The target is uracil phosphoribosyltransferase, a pyrimidine salvage enzyme. The site is a stretch of exposed strands, flanked by helices and loops, that mixes hydrophobic and charged side chains.

Target sequence: MPIEDRDDAHVITHALAKHTLSELRSDETDQVAFRNGLVELGRLCGYEIIDGMMDTEYVSITTPLAETTGEVVKGLDDVVIVNVLRAATPFVEGLVEAFPHARQGVISAGRDEAAGMNEDGEFPITVDYVKLPDIDADDTVIVADPILATGSTMVAVLEEVLEQGTPERLVVLSAVSAPPGLARVNDSIPSADVLTVSVDERLDEDGYIVPGVGDAGDRAFGT

Starting minibinder, 93 residues: MTFFPLGQNYYARDDDGNEYYLFVGKFDDGYFALFSPIDFSGSPIDVTFDEDELDELEDIQEDFLDDLEDDDPDDALEDFKDDVKDLLEEVAQ

The predicted pose of the binder on its target:
Amino acid sequence: MPIEDRDDAHVITHALAKHTLSELRSDETDQVAFRNGLVELGRLCGYEIIDGMMDTEYVSITTPLAETTGEVVKGLDDVVIVNVLRAATPFVEGLVEAFPHARQGVISAGRDEAAGMNEDGEFPITVDYVKLPDIDADDTVIVADPILATGSTMVAVLEEVLEQGTPERLVVLSAVSAPPGLARVNDSIPSADVLTVSVDERLDEDGYIVPGVGDAGDRAFGT
Amino acid sequence: MTFFPLGQNYYARDDDGNEYYLFVGKFDDGYFALFSPIDFSGSPIDVTFDEDELDELEDIQEDFLDDLEDDDPDDALEDFKDDVKDLLEEVAQ
Repeated sequence: MPIEDRDDAHVITHALAKHTLSELRSDETDQVAFRNGLVELGRLCGYEIIDGMMDTEYVSITTPLAETTGEVVKGLDDVVIVNVLRAATPFVEGLVEAFPHARQGVISAGRDEAAGMNEDGEFPITVDYVKLPDIDADDTVIVADPILATGSTMVAVLEEVLEQGTPERLVVLSAVSAPPGLARVNDSIPSADVLTVSVDERLDEDGYIVPGVGDAGDRAFGT
Repeated sequence: MTFFPLGQNYYARDDDGNEYYLFVGKFDDGYFALFSPIDFSGSPIDVTFDEDELDELEDIQEDFLDDLEDDDPDDALEDFKDDVKDLLEEVAQ
């Protein structure tokens, strides 16, 4: 069974997804291999979303030889993939392979380092850019970010998505998540379902997931 | 300069560390293109367009890749940025 439920997340357990994540974790994986691994993982996770979360129906099909019925996935034309720049971009490329008809959105958001930490020791989030297609009640929205660490960026992104519209299904897709990020998303946006390949042990003092993969953006783009 | 053709996305990083992003994706009734420094400093160019304009953008991308083989990468990137901007501004009017 490729998806297993936790109280706070759905965990993708497909053997190839776990294999690919192990390659991403290794510090010996170079930049090109890291980007290609994110693409592969995005595609695999897209297949698991289809199989585990989307409904099917039977339709009449005329083949060159006969009439028959076939099973089709419902709602493949009603998918929106939201790319949380920049590390999610190869991850989203993989998702688009699984959902070739999906509409796409782009959001850039990050810590406002100029503002400094607030009273609770958290950095404010600045949303620098938002481009979202129309979102309505028939849509499945997948917000992709390979890293779900503190959850502060993801909550800001989800708020932008929900201002655009209320979909039938709102999915957060990550490769690695930490318990604080899962808690923040679930507490702040309870309508979102979090899918992840791994729930890792903890965050370090700088907010990085441990054991994690390092900084996914830096690893993918050579910074 | 580092340049990464990734699907229908292009990343370039100049010697000063500025990163640029060209994204083309399916949108409501067509496609959209986004061309911007990745930190969104300045004025990003985004527009929607149909299949005919997509073909023109693909020609610009091919010219850019050819220019990278023959030209100074910084010059090739500036020409690409100008060509994309010109196309997207024409579409936007």

The binder starts with its sheet against the site, and the backbone of its Lys26 hydrogen-bonds to that of target Gln104. All structures and binding effects here are computed, and none has been tested experimentally.

## Design 1: positions 2, 6, 26 and 48

Thr2Ile + Leu6Ile + Lys26Arg + Thr48Ile probably improves binding. On the binder's first strand, Leu6 touches only target Pro90, whereas Ile6 also reaches Thr89, Glu93 and Phe221. On the third, Arg26 keeps the contacts with target Arg103 and Gln104 and adds His101. Ile2 and Ile48 merely graze the target, and binder Asp46 loses its salt bridge to target Lys131.

Broader packing at 6 and 26 is a plausible cause, but no mutation is isolated. All four carry forward.

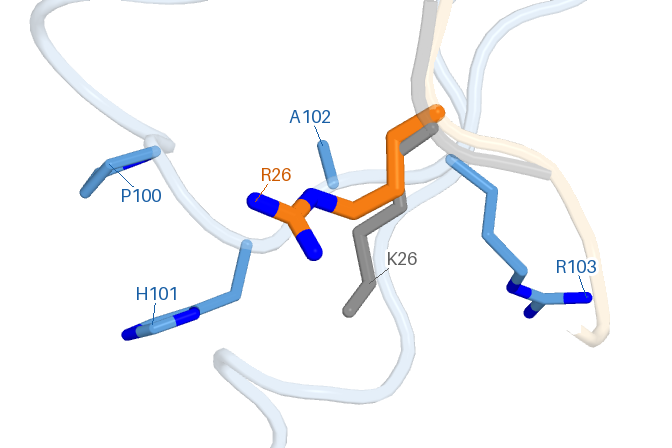
Lys26Arg, with the old side chain gray, the new one orange, and target Pro100, His101, Ala102 and Arg103 blue. The close-ups each come from a single predicted structure, whose polar contacts are dashed; some don't hold up in repeat predictions, and the text doesn't count them.

## Design 2: positions 21 and 27

Tyr21Leu + Phe27Tyr versus the best design so far: a large predicted advantage to the existing design. Strand residue 21 trades target Leu85 and Arg86 for Thr89. Loop residue 27 still lies against target Lys131, Leu132 and Pro133, and gains a hydrogen bond to the Leu132 backbone.

However, the binder shifts, and its Phe4 leaves target Arg35 and Phe221. New polar contacts apparently cannot repay the lost packing, though either mutation could be responsible.

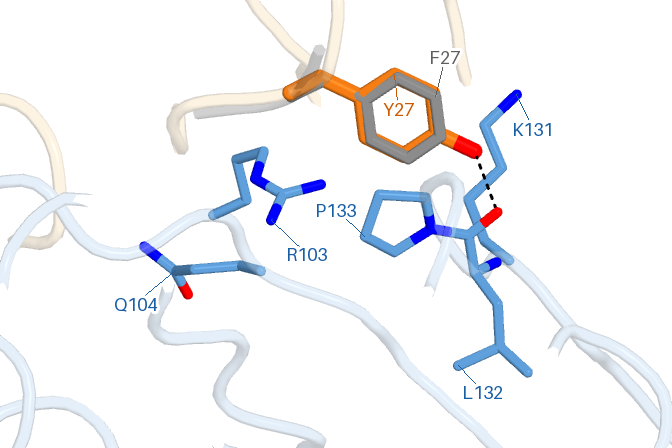
Phe27Tyr beside target Lys131, Leu132 and Pro133.

## Design 3: positions 26 and 48

The complex with Arg26Pro + Ile48Thr is likely much looser than with the best design so far. Pro26 retains the backbone bond to target Gln104 but gives up His101 and Arg103, while residue 48 only brushes target Lys131 either way. Proline lacks arginine's reach and fits poorly in strands, making it the likelier, though unproven, cause.

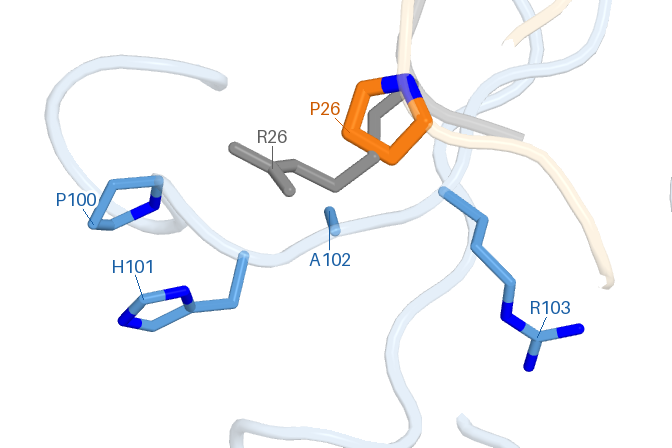
Arg26Pro beside target His101, Ala102 and Arg103.

## Design 4: position 11

For Tyr11Glu, predicted affinity declines from the best design so far. Tyr11, on the second strand, rests against target Phe221, whereas glutamate finds no lasting partner. Binder Phe4 and Ile6 lose some packing too, suggesting that a charge here unsettles the hydrophobic cluster around Phe221.

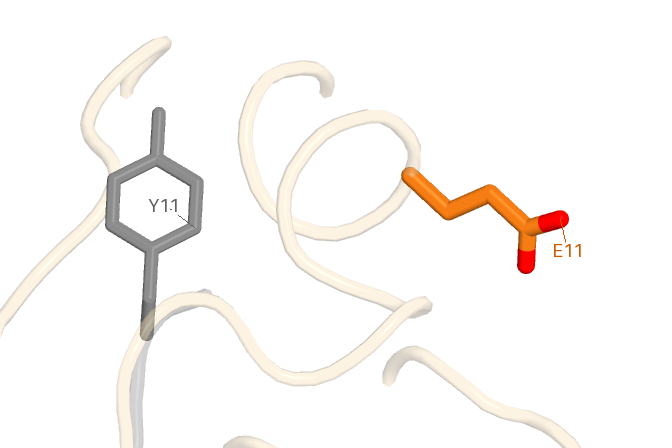
Tyr11Glu, with the old binder laid onto the new pose and no target residue near enough to draw.

## Design 5: position 13

If the binder acquires Arg13Met, the complex is expected to be less stable. Arg13, also on the second strand, hydrogen-bonds to the backbone of target Phe221 despite the nearby positive charge of target Arg86. Methionine removes that repulsion but makes no steady contact, so the hydrogen bond seems worth more than the charge costs.

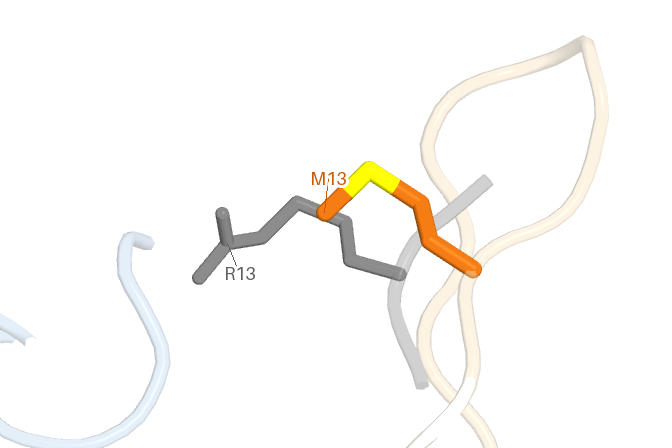
Arg13Met, with the old binder superposed on the new pose and no target residue within drawing range.

## Design 6: position 4

Phe4Gly probably impairs binding. The first-strand ring sits against target Arg35 and Phe221, and glycine holds neither. Binder Ile6 also loses target Thr89 and Pro90, so Phe4 may help seat the whole strand.

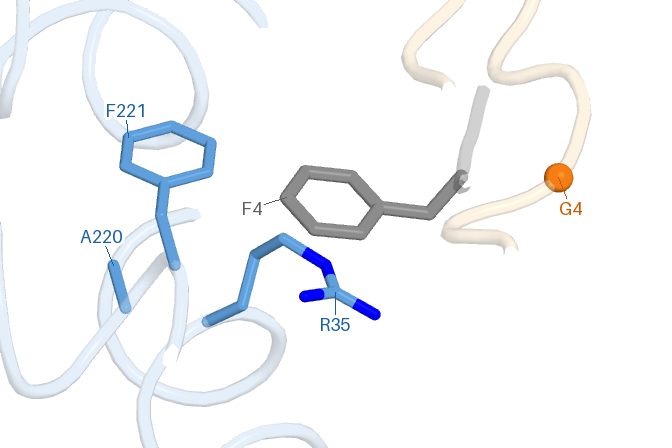
Phe4Gly beside target Arg35, Ala220 and Phe221.

## Design 7: position 11

Comparing Tyr11Val with the best design so far, the predicted advantage stays with tyrosine. Valine still touches target Phe221, but binder Phe4 loses Arg35 and Phe221, and Ile6 loses Thr89. Together with the glutamate result, this suggests that position 11 needs a ring's size or shape as well as hydrophobicity.

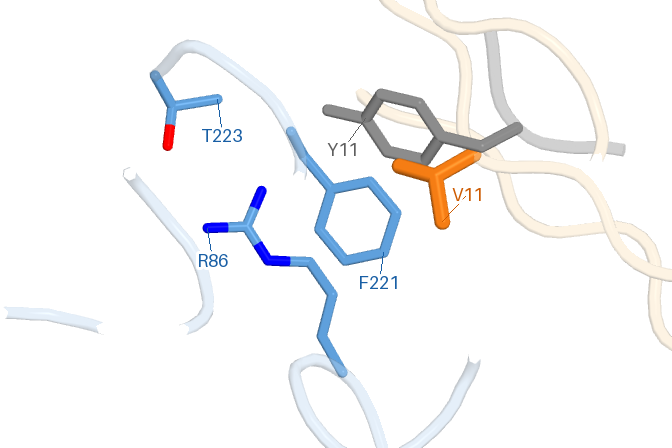
Tyr11Val beside target Arg86, Phe221 and Thr223.

## Design 8: positions 4 and 27

With Phe4Tyr + Phe27Gly, the complex is likely far looser. No reliable pose emerges, so the new contacts are unknown. Glycine removes the ring that covered target Lys131, Leu132 and Pro133, while tyrosine adds a hydroxyl to the ring that met Arg35 and Phe221. Either could hurt.

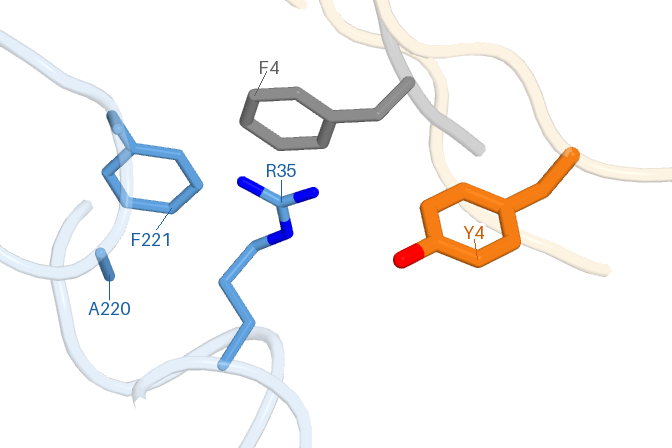
Phe4Tyr, laid onto the earlier design's pose, beside target Arg35, Ala220 and Phe221.

## Design 9: position 25

Gly25Asn brings a steep decline in predicted affinity. Gly25, on the third strand, hardly meets target Gln104, whereas asparagine packs against it and forms a hydrogen bond. Elsewhere, binder Phe4 loses its packing and Ile6 leaves target Thr89. A side chain right beside the backbone pairing may force the sheet to sit differently.

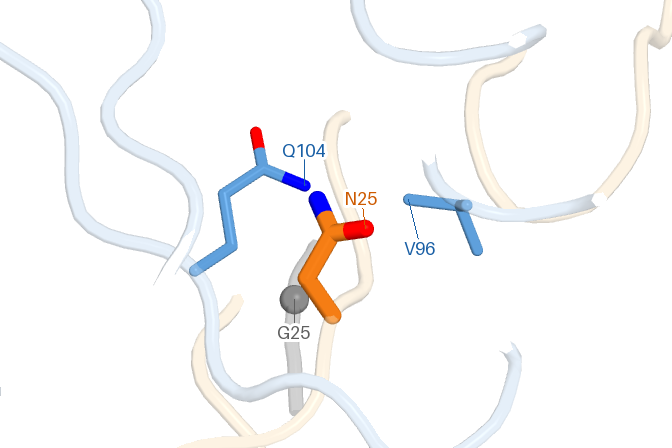
Gly25Asn beside target Val96 and Gln104.

## Design 10: positions 4 and 82

Given Phe4Glu + Asp82Glu, the complex is predicted to be less stable. Glu4 forms a salt bridge with target Arg35 but lets go of Phe221. Binder residue 82, on the second helix, stays off the target. As with glycine at position 4, losing the aromatic packing is the likely cost.

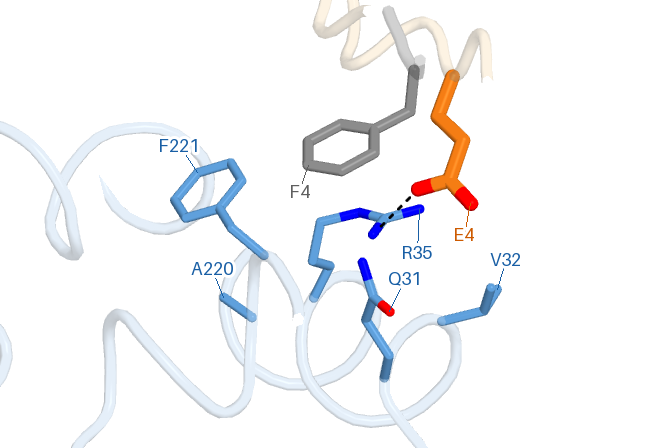
Phe4Glu beside target Gln31, Arg35 and Phe221.

## Design 11: position 46

Asp46Leu probably impairs binding severely. Asp46, on the fifth strand, lies against target Tyr129 and hydrogen-bonds to it. Leucine cannot make that bond, which may explain the result, but the variant cannot be placed reliably enough to check.

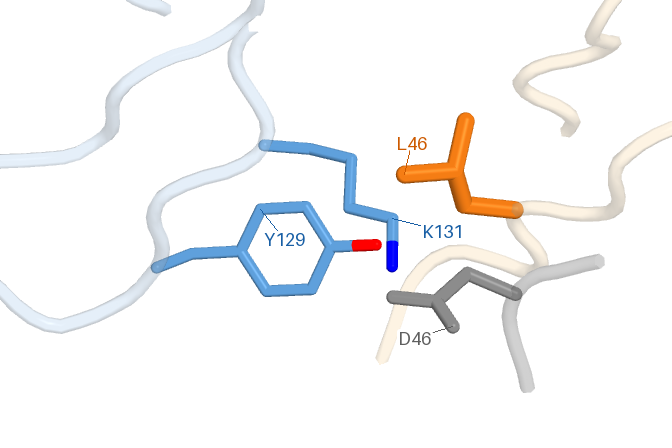
Asp46Leu beside target Tyr129 and Lys131.

## Design 12: positions 4, 19, 40 and 48

Phe4Leu + Glu19Asp + Phe40Tyr + Ile48Met versus the best design so far: the prediction strongly favors the existing design. Besides removing the Phe4 ring and altering peripheral residue 48, this shortens the salt-bridge partner of target Arg86. It also adds a hydroxyl to the loop ring that meets target Leu85, Ser108, Asp128 and Tyr129. With four mutations and no dependable pose, the cause stays open.

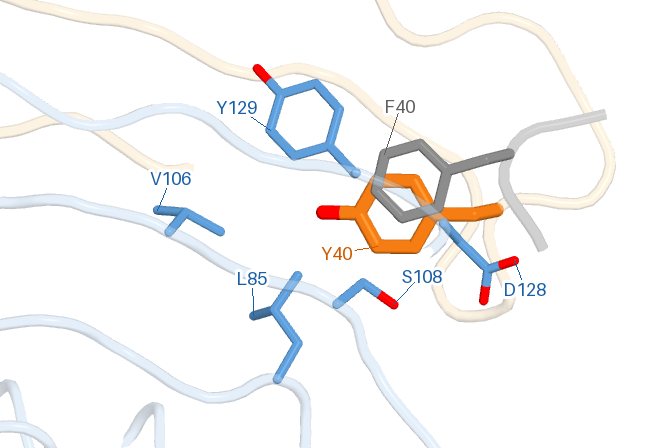
Phe40Tyr beside target Leu85, Ser108, Asp128 and Tyr129.

## Design 13: position 32

The complex with Phe32Leu is likely tighter than with the best design so far, still design 1. On the fourth strand, Phe32 touches target Val106 and Lys131, while leucine keeps only Lys131. The contacts do not explain the gain. Leu32 carries forward.

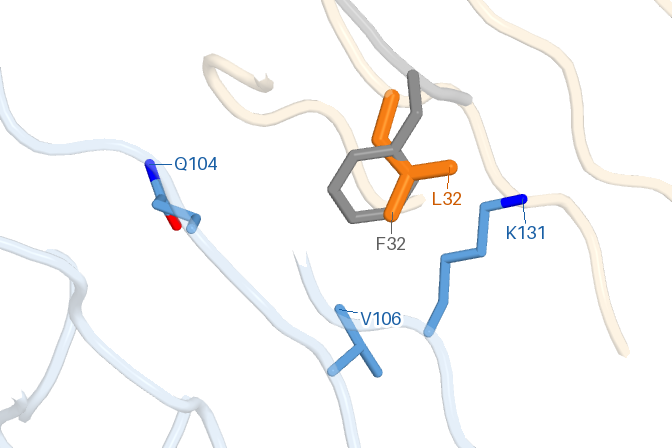
Phe32Leu beside target Gln104, Val106 and Lys131.

## Design 14: positions 7, 27, 28 and 34

For Gly7Asn + Phe27Trp + Asp28Met + Leu34Ser, predicted affinity falls far below design 13, and the pose is too uncertain to read. Methionine cannot reproduce Asp28's salt bridge to target Arg103, and serine offers little to replace Leu34 against target Tyr129. Extra bulk in the loops, at 7 near target Glu93 and at 27 near Pro133, might also contribute.

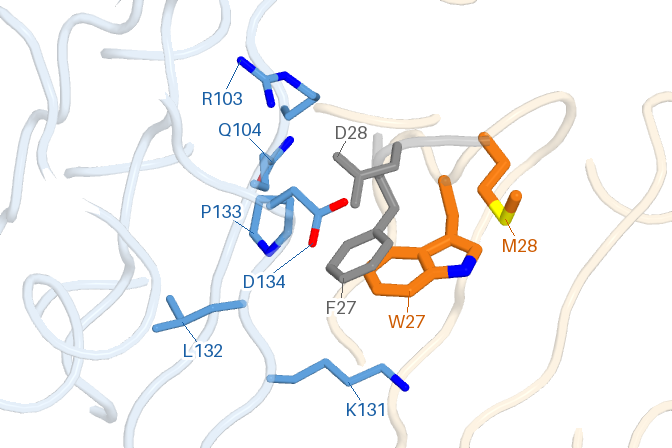
Phe27Trp + Asp28Met beside target Arg103, Lys131, Pro133 and Asp134.

## Design 15: positions 21 and 80

If the binder acquires Tyr21Phe + Phe80Trp, the complex is expected to be more stable. In design 13, Tyr21 has no persistent target contact, whereas Phe21 settles against target Leu85 and Thr89. Dropping the hydroxyl may suit this largely nonpolar patch. Helix residue 80 makes no steady target contact before or after, though an indirect contribution is possible. Both mutations are kept.

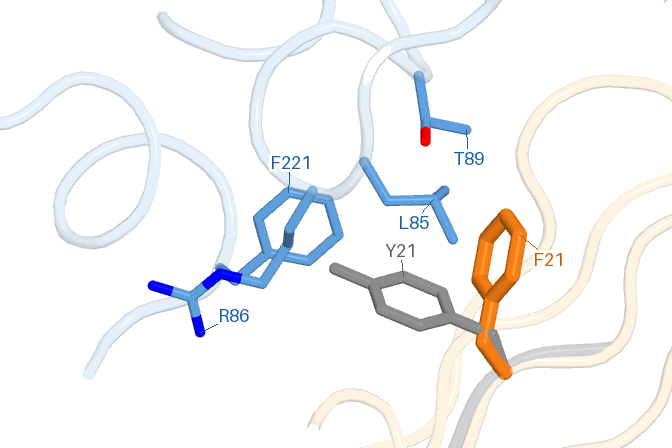
Tyr21Phe beside target Leu85, Arg86, Thr89 and Phe221.

## What the predictions favor

Design 15 is the overall best, with a confidently modeled interface and far better predicted binding than the start. It carries Thr2Ile + Leu6Ile + Tyr21Phe + Lys26Arg + Phe32Leu + Thr48Ile + Phe80Trp.

Final sequence: MIFFPIGQNYYARDDDGNEYFLFVGRFDDGYLALFSPIDFSGSPIDVIFDEDELDELEDIQEDFLDDLEDDDPDDALEDWKDDVKDLLEEVAQ

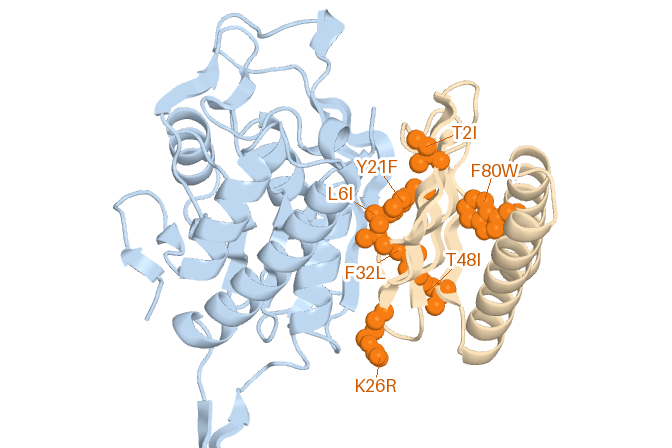
The final complex, with the target pale blue, the binder pale orange and side chains that differ from the start as orange spheres.

The predictions favor a hydrophobic cluster around target Phe221, with rings at binder positions 4 and 11. They also favor Arg13 bonding to the target backbone, Asp46 bonding to target Tyr129, glycine at 25 beside the backbone pairing, and leucine over phenylalanine at 32. Single mutations support each of these choices.

Evidence from combined mutations is less direct. It points to Ile6 and Phe21 around target Thr89, Arg26 along target His101 to Arg103, Phe27 against target Pro133, and Leu34 and Phe40 against target Tyr129. The binder's acidic Glu19 and Asp28 pair with target Arg86 and Arg103, respectively.

The changes to avoid are shrinking the rings at 4 and 11 or swapping them for charges, making 13 or 46 hydrophobic, and probably putting proline at 26. In these models, a new hydrogen bond or salt bridge does not rescue a design that loses packing around target Phe221.